Researcher: This antibody Fv covers a patch of cysteine-rich loops and short helices, with a strand at its edge, on NAD(P)H-quinone oxidoreductase subunit I.

The target: MRRYEQGSFYLAIEPRRCKGCGVCVQSCPQGVLALNGEGKVEAVEIARCVFCGICEQRCPDFAISVHKERVIQPSFV

The starting binder: VH: EVQLQESGAELVRPGTSVKMSCKAAGYTFEDYGIGWVKQRPGHGLEWIGDIVLRNGFTNYNEKFKGKATLTADTSSSTAYMQLSSLTSEDSALYYCARIDYELFFSMDYWGQGTLVTVSA VL: DIVMTQSPASLSASVGETVTITCRASENVNDFLTWYQQKQGKSPQLLVYNANSLEEGVPSRFSGSGSGTQFSLKINSLQPEDFGSYYCQHNFFYLRTFGTGTKLEIK

Predicted starting complex, target first:
């Protein structure tokens, strides 16, 4: 699994799940993603990413996920 | 209520620069983008560029690279556009608009426009 | 560059008629197509995003359709307040291009 970070937010990509269909590349309105030489998705411009989640929603193989908020831990008494 | 308030009309001379502002209210400024649009009579709407407010990353229409510069100040919730080397072709109404990433990157709220007149 | 061509360029219609405005992209833009309405002397307003999703507050007589390179905006039962200009826009792959525009005049 690879992480592509922008501050505390990141995209997580698992290349072993990616079948190279290109749906996420075609679905990114910011042009963040591309297929590499092995036909697997990678983030080529993480600085454009706005963490909208369209790529996650449209990936049929669950190879890419969006993480944009820290989980706020509840206070323990 | 979401509001975008643009700066007032500008009458400027050729060869100079102008910087206009777009002040946002009623929402979390950094969660959205700001796009800029030119409108001249008979030319419709023309996209200039946009800025990702979370990190300041900019995308420009190639036609406007070197002409327009987009910046923002998140502490004042204000986006800026500077136009350089003004000519009569730059006389237009300039809109700012909020880019809503959850509405498929559509421009869901627009300012009232800044009229720029370039006159010798 | 993706060119966005609208037809017709202008259109006159009577109240109560149904009109259709088309938008053609020179390349596939998937479903990244938005429609805006601009009334005379006013800022543009969002009507339809993602090709066929109505913005909140837009009357149900408006509908968008299409994908890829062919898109349409349909206005059923035209009302006097629908007078103005209509623009499509793609926002495919970090770029944006507005369509050439359609001016709708009420007879």
């Amino acid at each position: 699994m690879r992480r592509y970070e922008q501050g505390s937010f990141y995209l997580a990509i698992e290349p072993r799940r990616c079948k190279g269909c290109g749906v996420c590349v075609q679905s990114c309105p910011q042009g963040v993603l591309a297929l590499n030489g092995e036909g697997k998705v990678e983030a080529v411009e993480i600085a454009r990413c706005v963490f909208c989640g369209i790529c996650e929603q449209r990936c049929p193989d669950f190879a890419i996920s969006v993480h944009k908020e820290r989980v706020i831990q509840p206070s323990f008494v | 209520e979401v509001q975008l308030q643009e700066s007032g009309a500008e009458l400027v001379r050729p060869g100079t620069s102008v910087k206009m502002s777009c002040k946002a209210a009623g929402y979390t400024f950094e969660d959205y983008g700001i796009g800029w649009v030119k409108q001249r009579p008979g030319h419709g709407l023309e996209w200039i560029g946009d800025i990702v407010l979370r990190n300041g990353f900019t995308n420009y229409n190639e036609k406007f690279k070197g002409k327009a510069t987009l910046t923002a100040d998140t502490s004042s919730s204000t986006a800026y556009m500077q136009l350089s080397s003004l000519t009569s072709e730059d006389s237009a109404l300039y809109y700012c608009a909020r880019i809503d990433y959850e509405l498929f990157f559509s421009m869901d709220y627009w300012g009232q426009g800044t009229l720029v007149t370039v006159s010798a | 560059d993706i060119v966005m061509t609208q037809s017709p360029a202008s259109l006159s219609a009577s109240v109560g008629e149904t009109v259709t405005i088309t938008c053609r992209a020179s390349e596939n833009v998937n479903d990244f197509l938005t429609w805006y309405q601009q009334k005379q002397g006013k800022s543009p307003q969002l009507l339809v995003y993602n090709a066929n999703s109505l913005e909140e507050g837009v009357p149900s007589r408006f509908s968008g359709s299409g994908s890829g390179t062919q898109f349409s905006l349909k206005i059923n039962s035209l009302q006097p307040e629908d007078f103005g200009s209509y623009y499509c826009q793609h926002n495919f792959f970090y770029l944006r291009t507005f369509g050439t525009g359609t001016k709708l005049e009420i007879k």

Modeller: Structures and binding changes here are all predictions, not measurements. Numbering runs sequentially along each chain. Residues marked heavy or light are the binder's, and the best design so far is the baseline.

Researcher: Does heavy tyrosine 101 to glycine push affinity up or down?

Modeller: Far down, by prediction. This CDR-H3 ring rests on the target's Val50, and the variant has no reliable pose. Glycine probably both uncovers that greasy spot and loosens the loop.

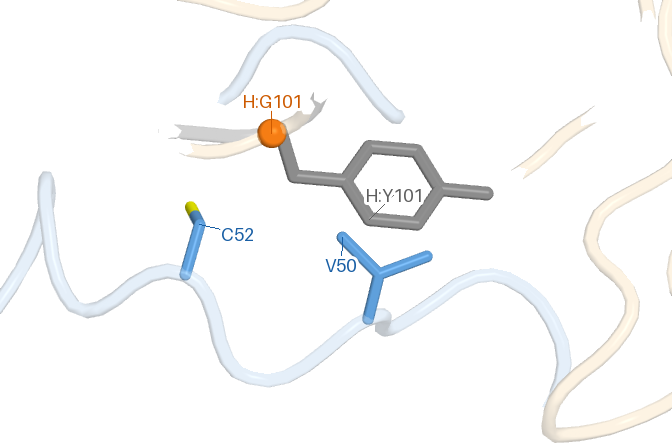
Heavy tyrosine 101 to glycine, overlaid on the baseline pose near target Val50 and Cys52, with the old side chain gray, the new orange and the target blue. Only one of the repeated predictions is pictured each time, with dashes for its possible hydrogen bonds; only those that persist from model to model count as bonds in the text.

Researcher: What is expected from heavy asparagine 59 to aspartate, with light phenylalanine 32 to leucine, phenylalanine 93 to tryptophan and tyrosine 94 to valine?

Modeller: Greatly impaired binding is expected. In the baseline, heavy Asn59 hydrogen-bonds to target Arg48, while light Phe32, Phe93 and Tyr94 cover the target's stretch around Pro29. No convincing pose remains. Losing two rings there may hurt, but no swap can be singled out.

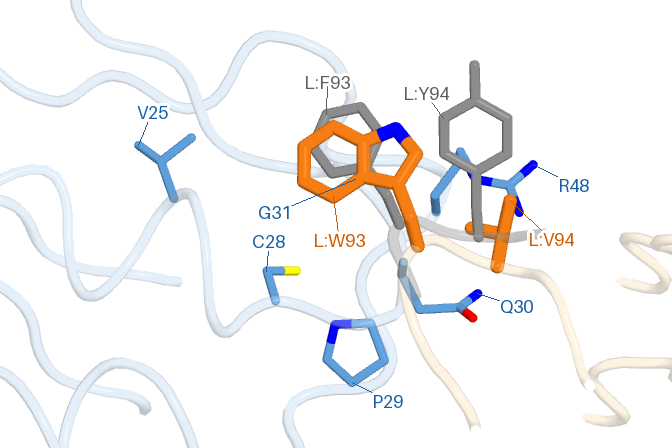
Light tyrosine 94 to valine and phenylalanine 93 to tryptophan, near target Pro29, Gly31 and Arg48.

Researcher: Does heavy phenylalanine 57 to methionine, with light aspartate 31 to tyrosine, phenylalanine 92 to threonine and tyrosine 94 to leucine, undermine the baseline?

Modeller: Yes, predicted binding suffers badly. The swaps remove light Asp31's salt bridge to target Arg58 and three rings lying against target Gln26, Gln30 and Arg48. The pose is too uncertain to show what replaces them.

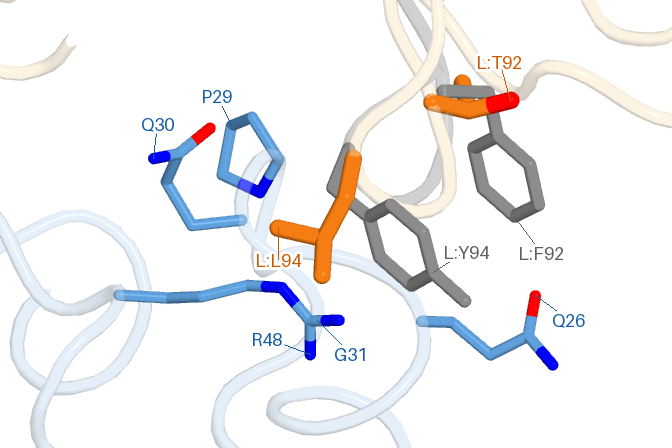
Light tyrosine 94 to leucine and phenylalanine 92 to threonine, overlaid on the baseline pose near target Gln26 and Gln30.

Researcher: Is binding better with heavy arginine 54 to asparagine, plus light asparagine 30 to valine, asparagine 50 to leucine and tyrosine 94 to lysine?

Modeller: No, it is predicted to be worse. Heavy position 54 loses hydrogen bonds to target Gln6 and packing on Phe9. Light Val30 cannot keep the bond to the target's Gln26 backbone, and light Lys94 puts positive charge beside target Arg48. New hydrogen bonds elsewhere apparently don't compensate.

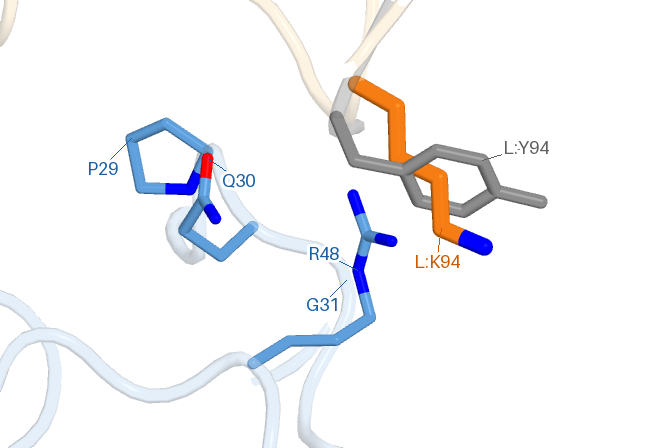
Light tyrosine 94 to lysine, near target Gly31 and Arg48.

Researcher: I need at least the baseline's affinity. Does heavy phenylalanine 57 to aspartate and asparagine 59 to lysine, with light aspartate 31 to phenylalanine and phenylalanine 92 to leucine, clear that bar?

Modeller: No, the prediction falls far short, with no dependable pose. Heavy Phe57 normally covers target Glu45, Ala47 and Arg48. Aspartate could repel that glutamate, and heavy Lys59 that arginine. The salt bridge to target Arg58 goes too.

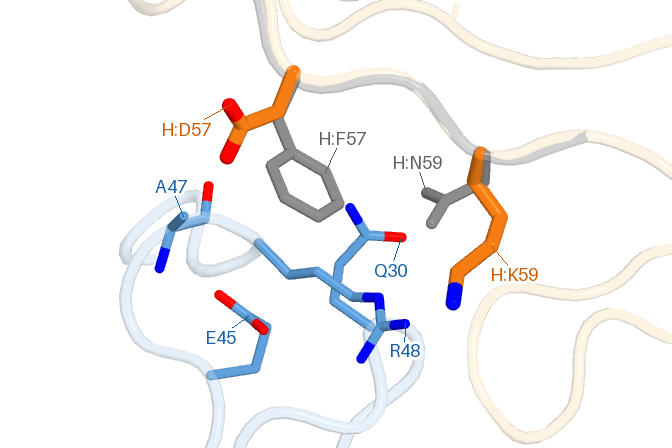
Heavy phenylalanine 57 to aspartate and asparagine 59 to lysine, overlaid on the baseline pose near target Glu45 and Arg48.

Researcher: Which way does heavy asparagine 55 to alanine move affinity?

Modeller: Neither way, the prediction suggests. This CDR-H2 position loses its hydrogen bond to the target's Ala47 backbone, and nearby packing thins, while heavy Glu102 gains a salt bridge to target Lys68. The asparagine seems dispensable.

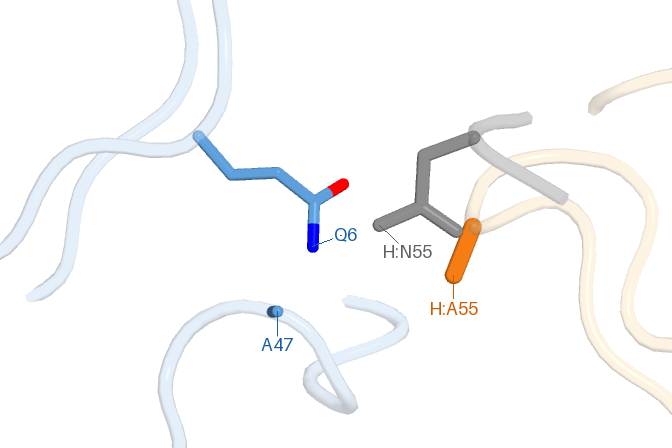
Heavy asparagine 55 to alanine, near target Gln6 and Ala47.

Researcher: Give the outlook for heavy asparagine 55 to proline, with light phenylalanine 92 to histidine and leucine 95 to proline.

Modeller: Predicted binding is greatly improved, making this the baseline. Heavy Pro55 trades the Ala47 bond for packing on target Gln6. Light His92 stays against target Gln26, and light Pro95 makes no lasting contact. Light Tyr94 shifts its hydrogen bond from target Pro29 to Gln30, and light Arg96 takes up the Pro29 backbone. The prolines may stiffen their loops favorably, though the credit can't be divided.

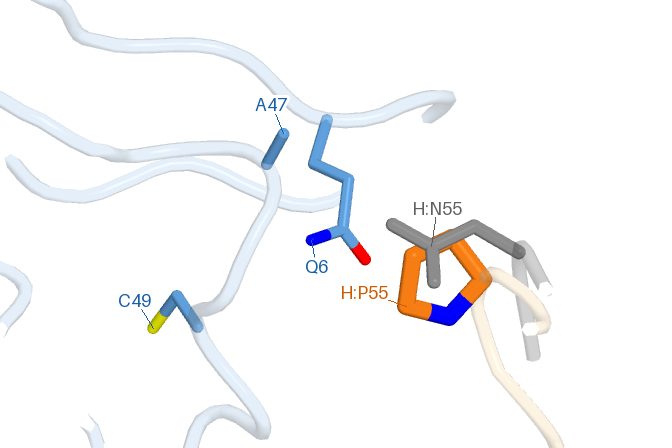
Heavy asparagine 55 to proline, near target Gln6 and Ala47.

Researcher: Does heavy arginine 54 to tyrosine and phenylalanine 57 to glutamate, with light aspartate 31 to tryptophan and phenylalanine 32 to glutamine, undercut that?

Modeller: Yes, severely, by prediction, and no pose is trustworthy. Light Phe32 lies across target Ser27, Pro29 and Ile54, a largely nonpolar surface that probably suits glutamine poorly. The salt bridge to target Arg58 and the ring on Arg48 also disappear.

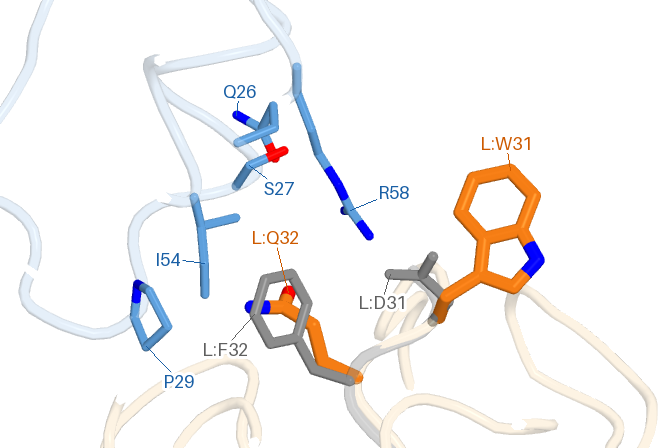
Light phenylalanine 32 to glutamine and aspartate 31 to tryptophan, overlaid on the baseline pose near target Pro29, Ile54 and Arg58.

Researcher: Do heavy arginine 54 to leucine, heavy proline 55 to lysine and light histidine 92 to arginine improve binding?

Modeller: No, computed binding stays about the same. Heavy Leu54 keeps target Phe9 and adds Phe51, heavy Lys55 hydrogen-bonds to target Gln6, and light Arg92 to target Gln26. These positions seem to accept varied chemistry, but the baseline stands.

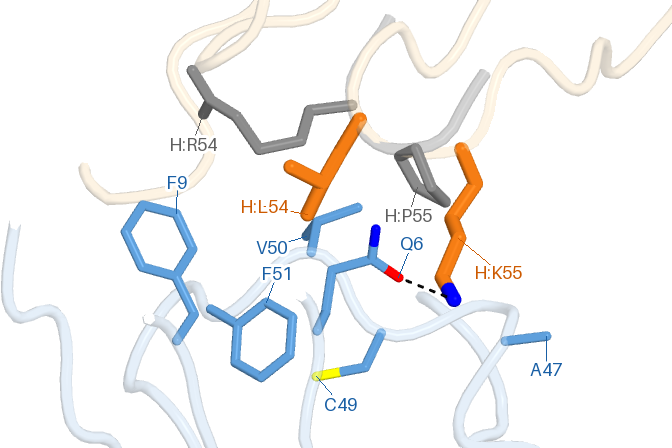
Heavy arginine 54 to leucine and proline 55 to lysine, near target Gln6, Phe9 and Phe51.

Researcher: Does heavy phenylalanine 104 to tyrosine meet the bar?

Modeller: Yes, it matches the baseline in prediction, without replacing it. The CDR-H3 ring keeps target Ile54 but slips off Arg58, and the hydroxyl finds no partner.

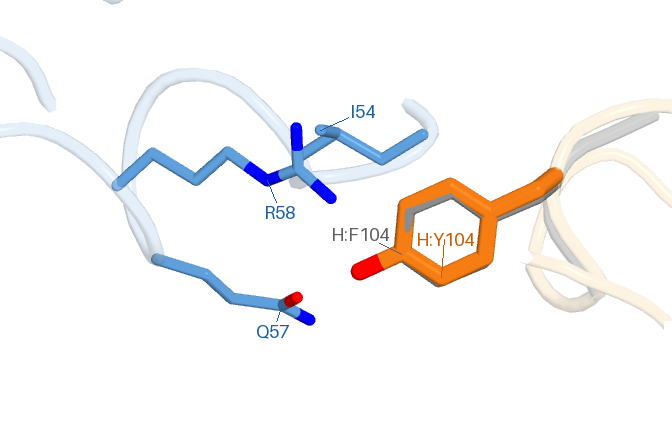
Heavy phenylalanine 104 to tyrosine, near target Ile54 and Arg58.

Researcher: Up or down for light asparagine 91 to threonine?

Modeller: Predicted affinity goes up, and this becomes the baseline. Both residues only graze target Pro29, so contacts don't explain it. Branched threonine might help shape CDR-L3.

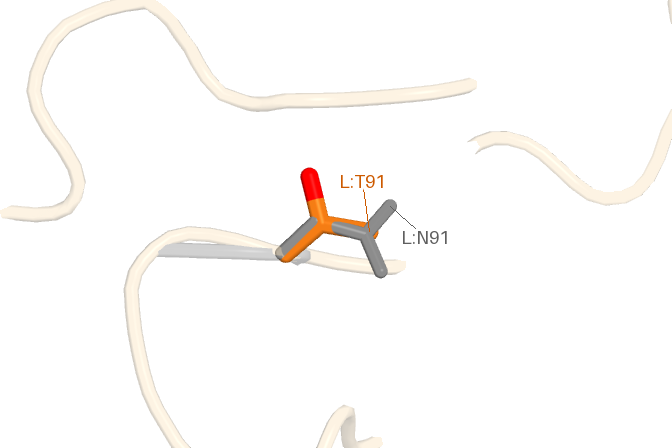
Light asparagine 91 to threonine, with no target residue near enough to draw.

Researcher: What is expected of heavy proline 55 to aspartate, with light phenylalanine 32 to leucine and asparagine 50 to tyrosine?

Modeller: Likely much weaker binding, with no settled pose. Light Phe32's ring again leaves target Pro29 and Ile54, a plausible cause. But new charge beside target Gln6, or bulk where light Asn50 brushes target Arg58, could also matter.

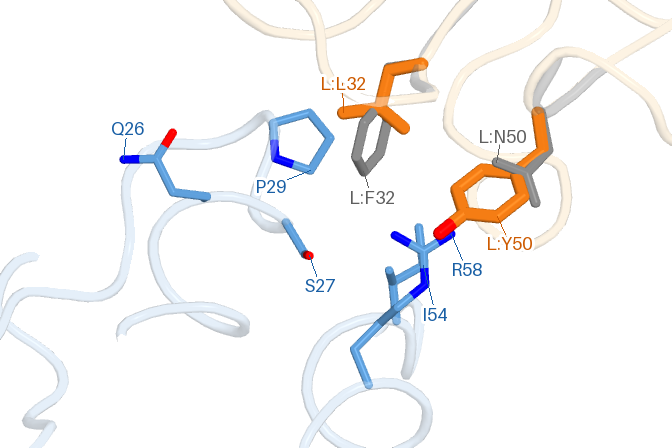
Light phenylalanine 32 to leucine and asparagine 50 to tyrosine, overlaid on the baseline pose near target Pro29, Ile54 and Arg58.

Researcher: Does heavy phenylalanine 104 to tyrosine undermine the present baseline?

Modeller: No, predicted binding keeps pace, and the baseline stays. The tyrosine now hydrogen-bonds to target Arg58, but heavy Phe105 loses touch with target Ile54, perhaps cancelling the benefit.

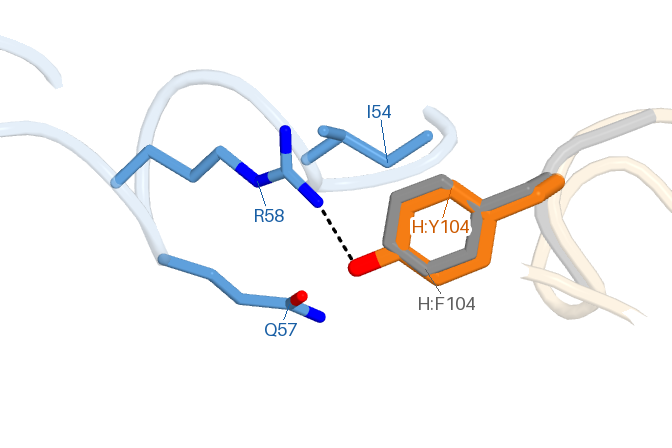
Heavy phenylalanine 104 to tyrosine, beside target Ile54, Gln57 and Arg58.

Researcher: Is binding better with heavy phenylalanines 57 and 104 both to tyrosine, plus light asparagine 30 to threonine and phenylalanine 93 to lysine?

Modeller: Yes, predicted binding rises, and all these swaps carry forward. Heavy Tyr57 stays against target Arg48 and adds hydrogen bonds to its backbone and to Gln30. Heavy Tyr104 bonds to target Arg58. Light Thr30 gives up the bond to target Gln26, and light position 93 remains marginal. Since heavy Tyr104 alone is neutral, heavy Tyr57 is a plausible contributor, though never isolated.

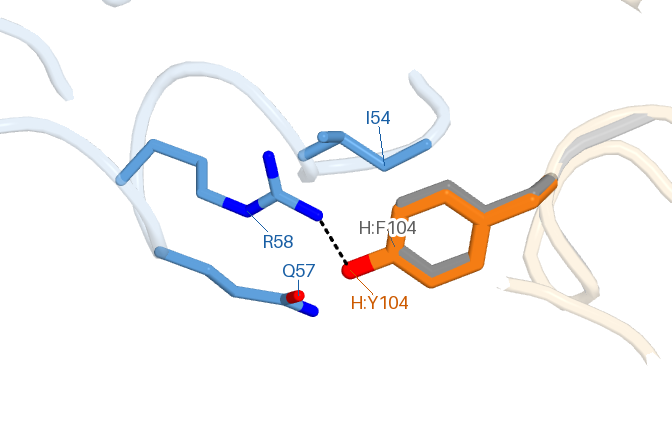
Heavy phenylalanine 104 to tyrosine, near target Ile54, Gln57 and Arg58.

Researcher: Does heavy arginine 54 to asparagine, proline 55 to isoleucine and tyrosine 57 to arginine, with light threonine 30 to glutamine, clear the bar?

Modeller: No, it is predicted to miss by a wide margin. Heavy Arg57 loses the tyrosine's hydrogen bonds and brings like charge to target Arg48, while heavy Asn54 lets go of target Phe9. Added packing from heavy Ile55 and light Gln30 seems insufficient.

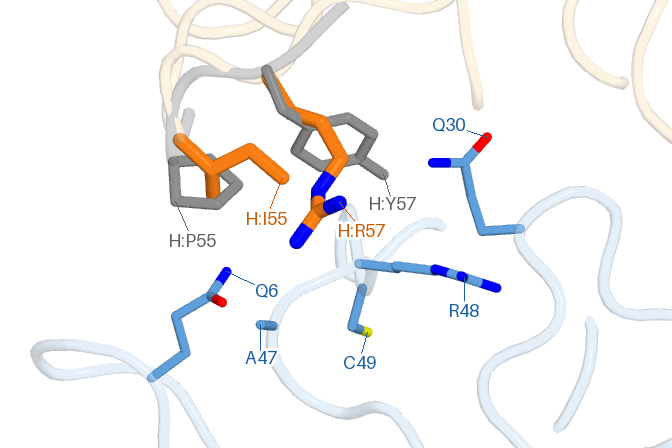
Heavy tyrosine 57 to arginine and proline 55 to isoleucine, near target Gln6, Gln30 and Arg48.

Researcher: Which design comes out best, and what does this target want?

Modeller: The one with heavy Pro55, Tyr57 and Tyr104 and light Thr30, Thr91, His92, Lys93 and Pro95. It is predicted to bind far better than the start.

Its sequence: VH: EVQLQESGAELVRPGTSVKMSCKAAGYTFEDYGIGWVKQRPGHGLEWIGDIVLRPGYTNYNEKFKGKATLTADTSSSTAYMQLSSLTSEDSALYYCARIDYELYFSMDYWGQGTLVTVSA VL: DIVMTQSPASLSASVGETVTITCRASENVTDFLTWYQQKQGKSPQLLVYNANSLEEGVPSRFSGSGSGTQFSLKINSLQPEDFGSYYCQHTHKYPRTFGTGTKLEIK

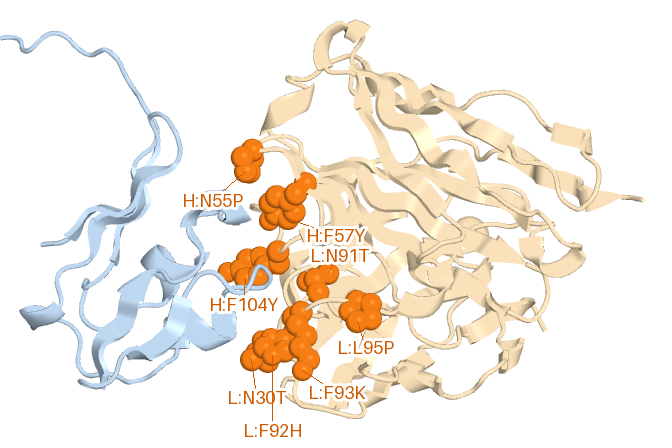
The final complex, target pale blue and binder pale orange, with changed side chains as orange spheres.

The predictions favor rings over the target's Pro29, Val50 and Ile54, supplied by heavy Tyr101, Phe105 and either aromatic at 104, and by light Phe32. They favor hydrogen bonds to target Gln30 from heavy Tyr57 and light Tyr94 and Arg96, and to target Arg48 from heavy Asn59. Light Asp31 and heavy Glu102 provide acids for target Arg58 and Lys68. Heavy 54 seems to need enough reach for target Phe9, while heavy 55 and light 92 are more permissive.

The predictions disfavor glycine at heavy 101. Less certainly, because those swaps come in groups, they disfavor positive charge against target Arg48, losing light Asp31, and giving up the rings at heavy 57, light 32 or light 94.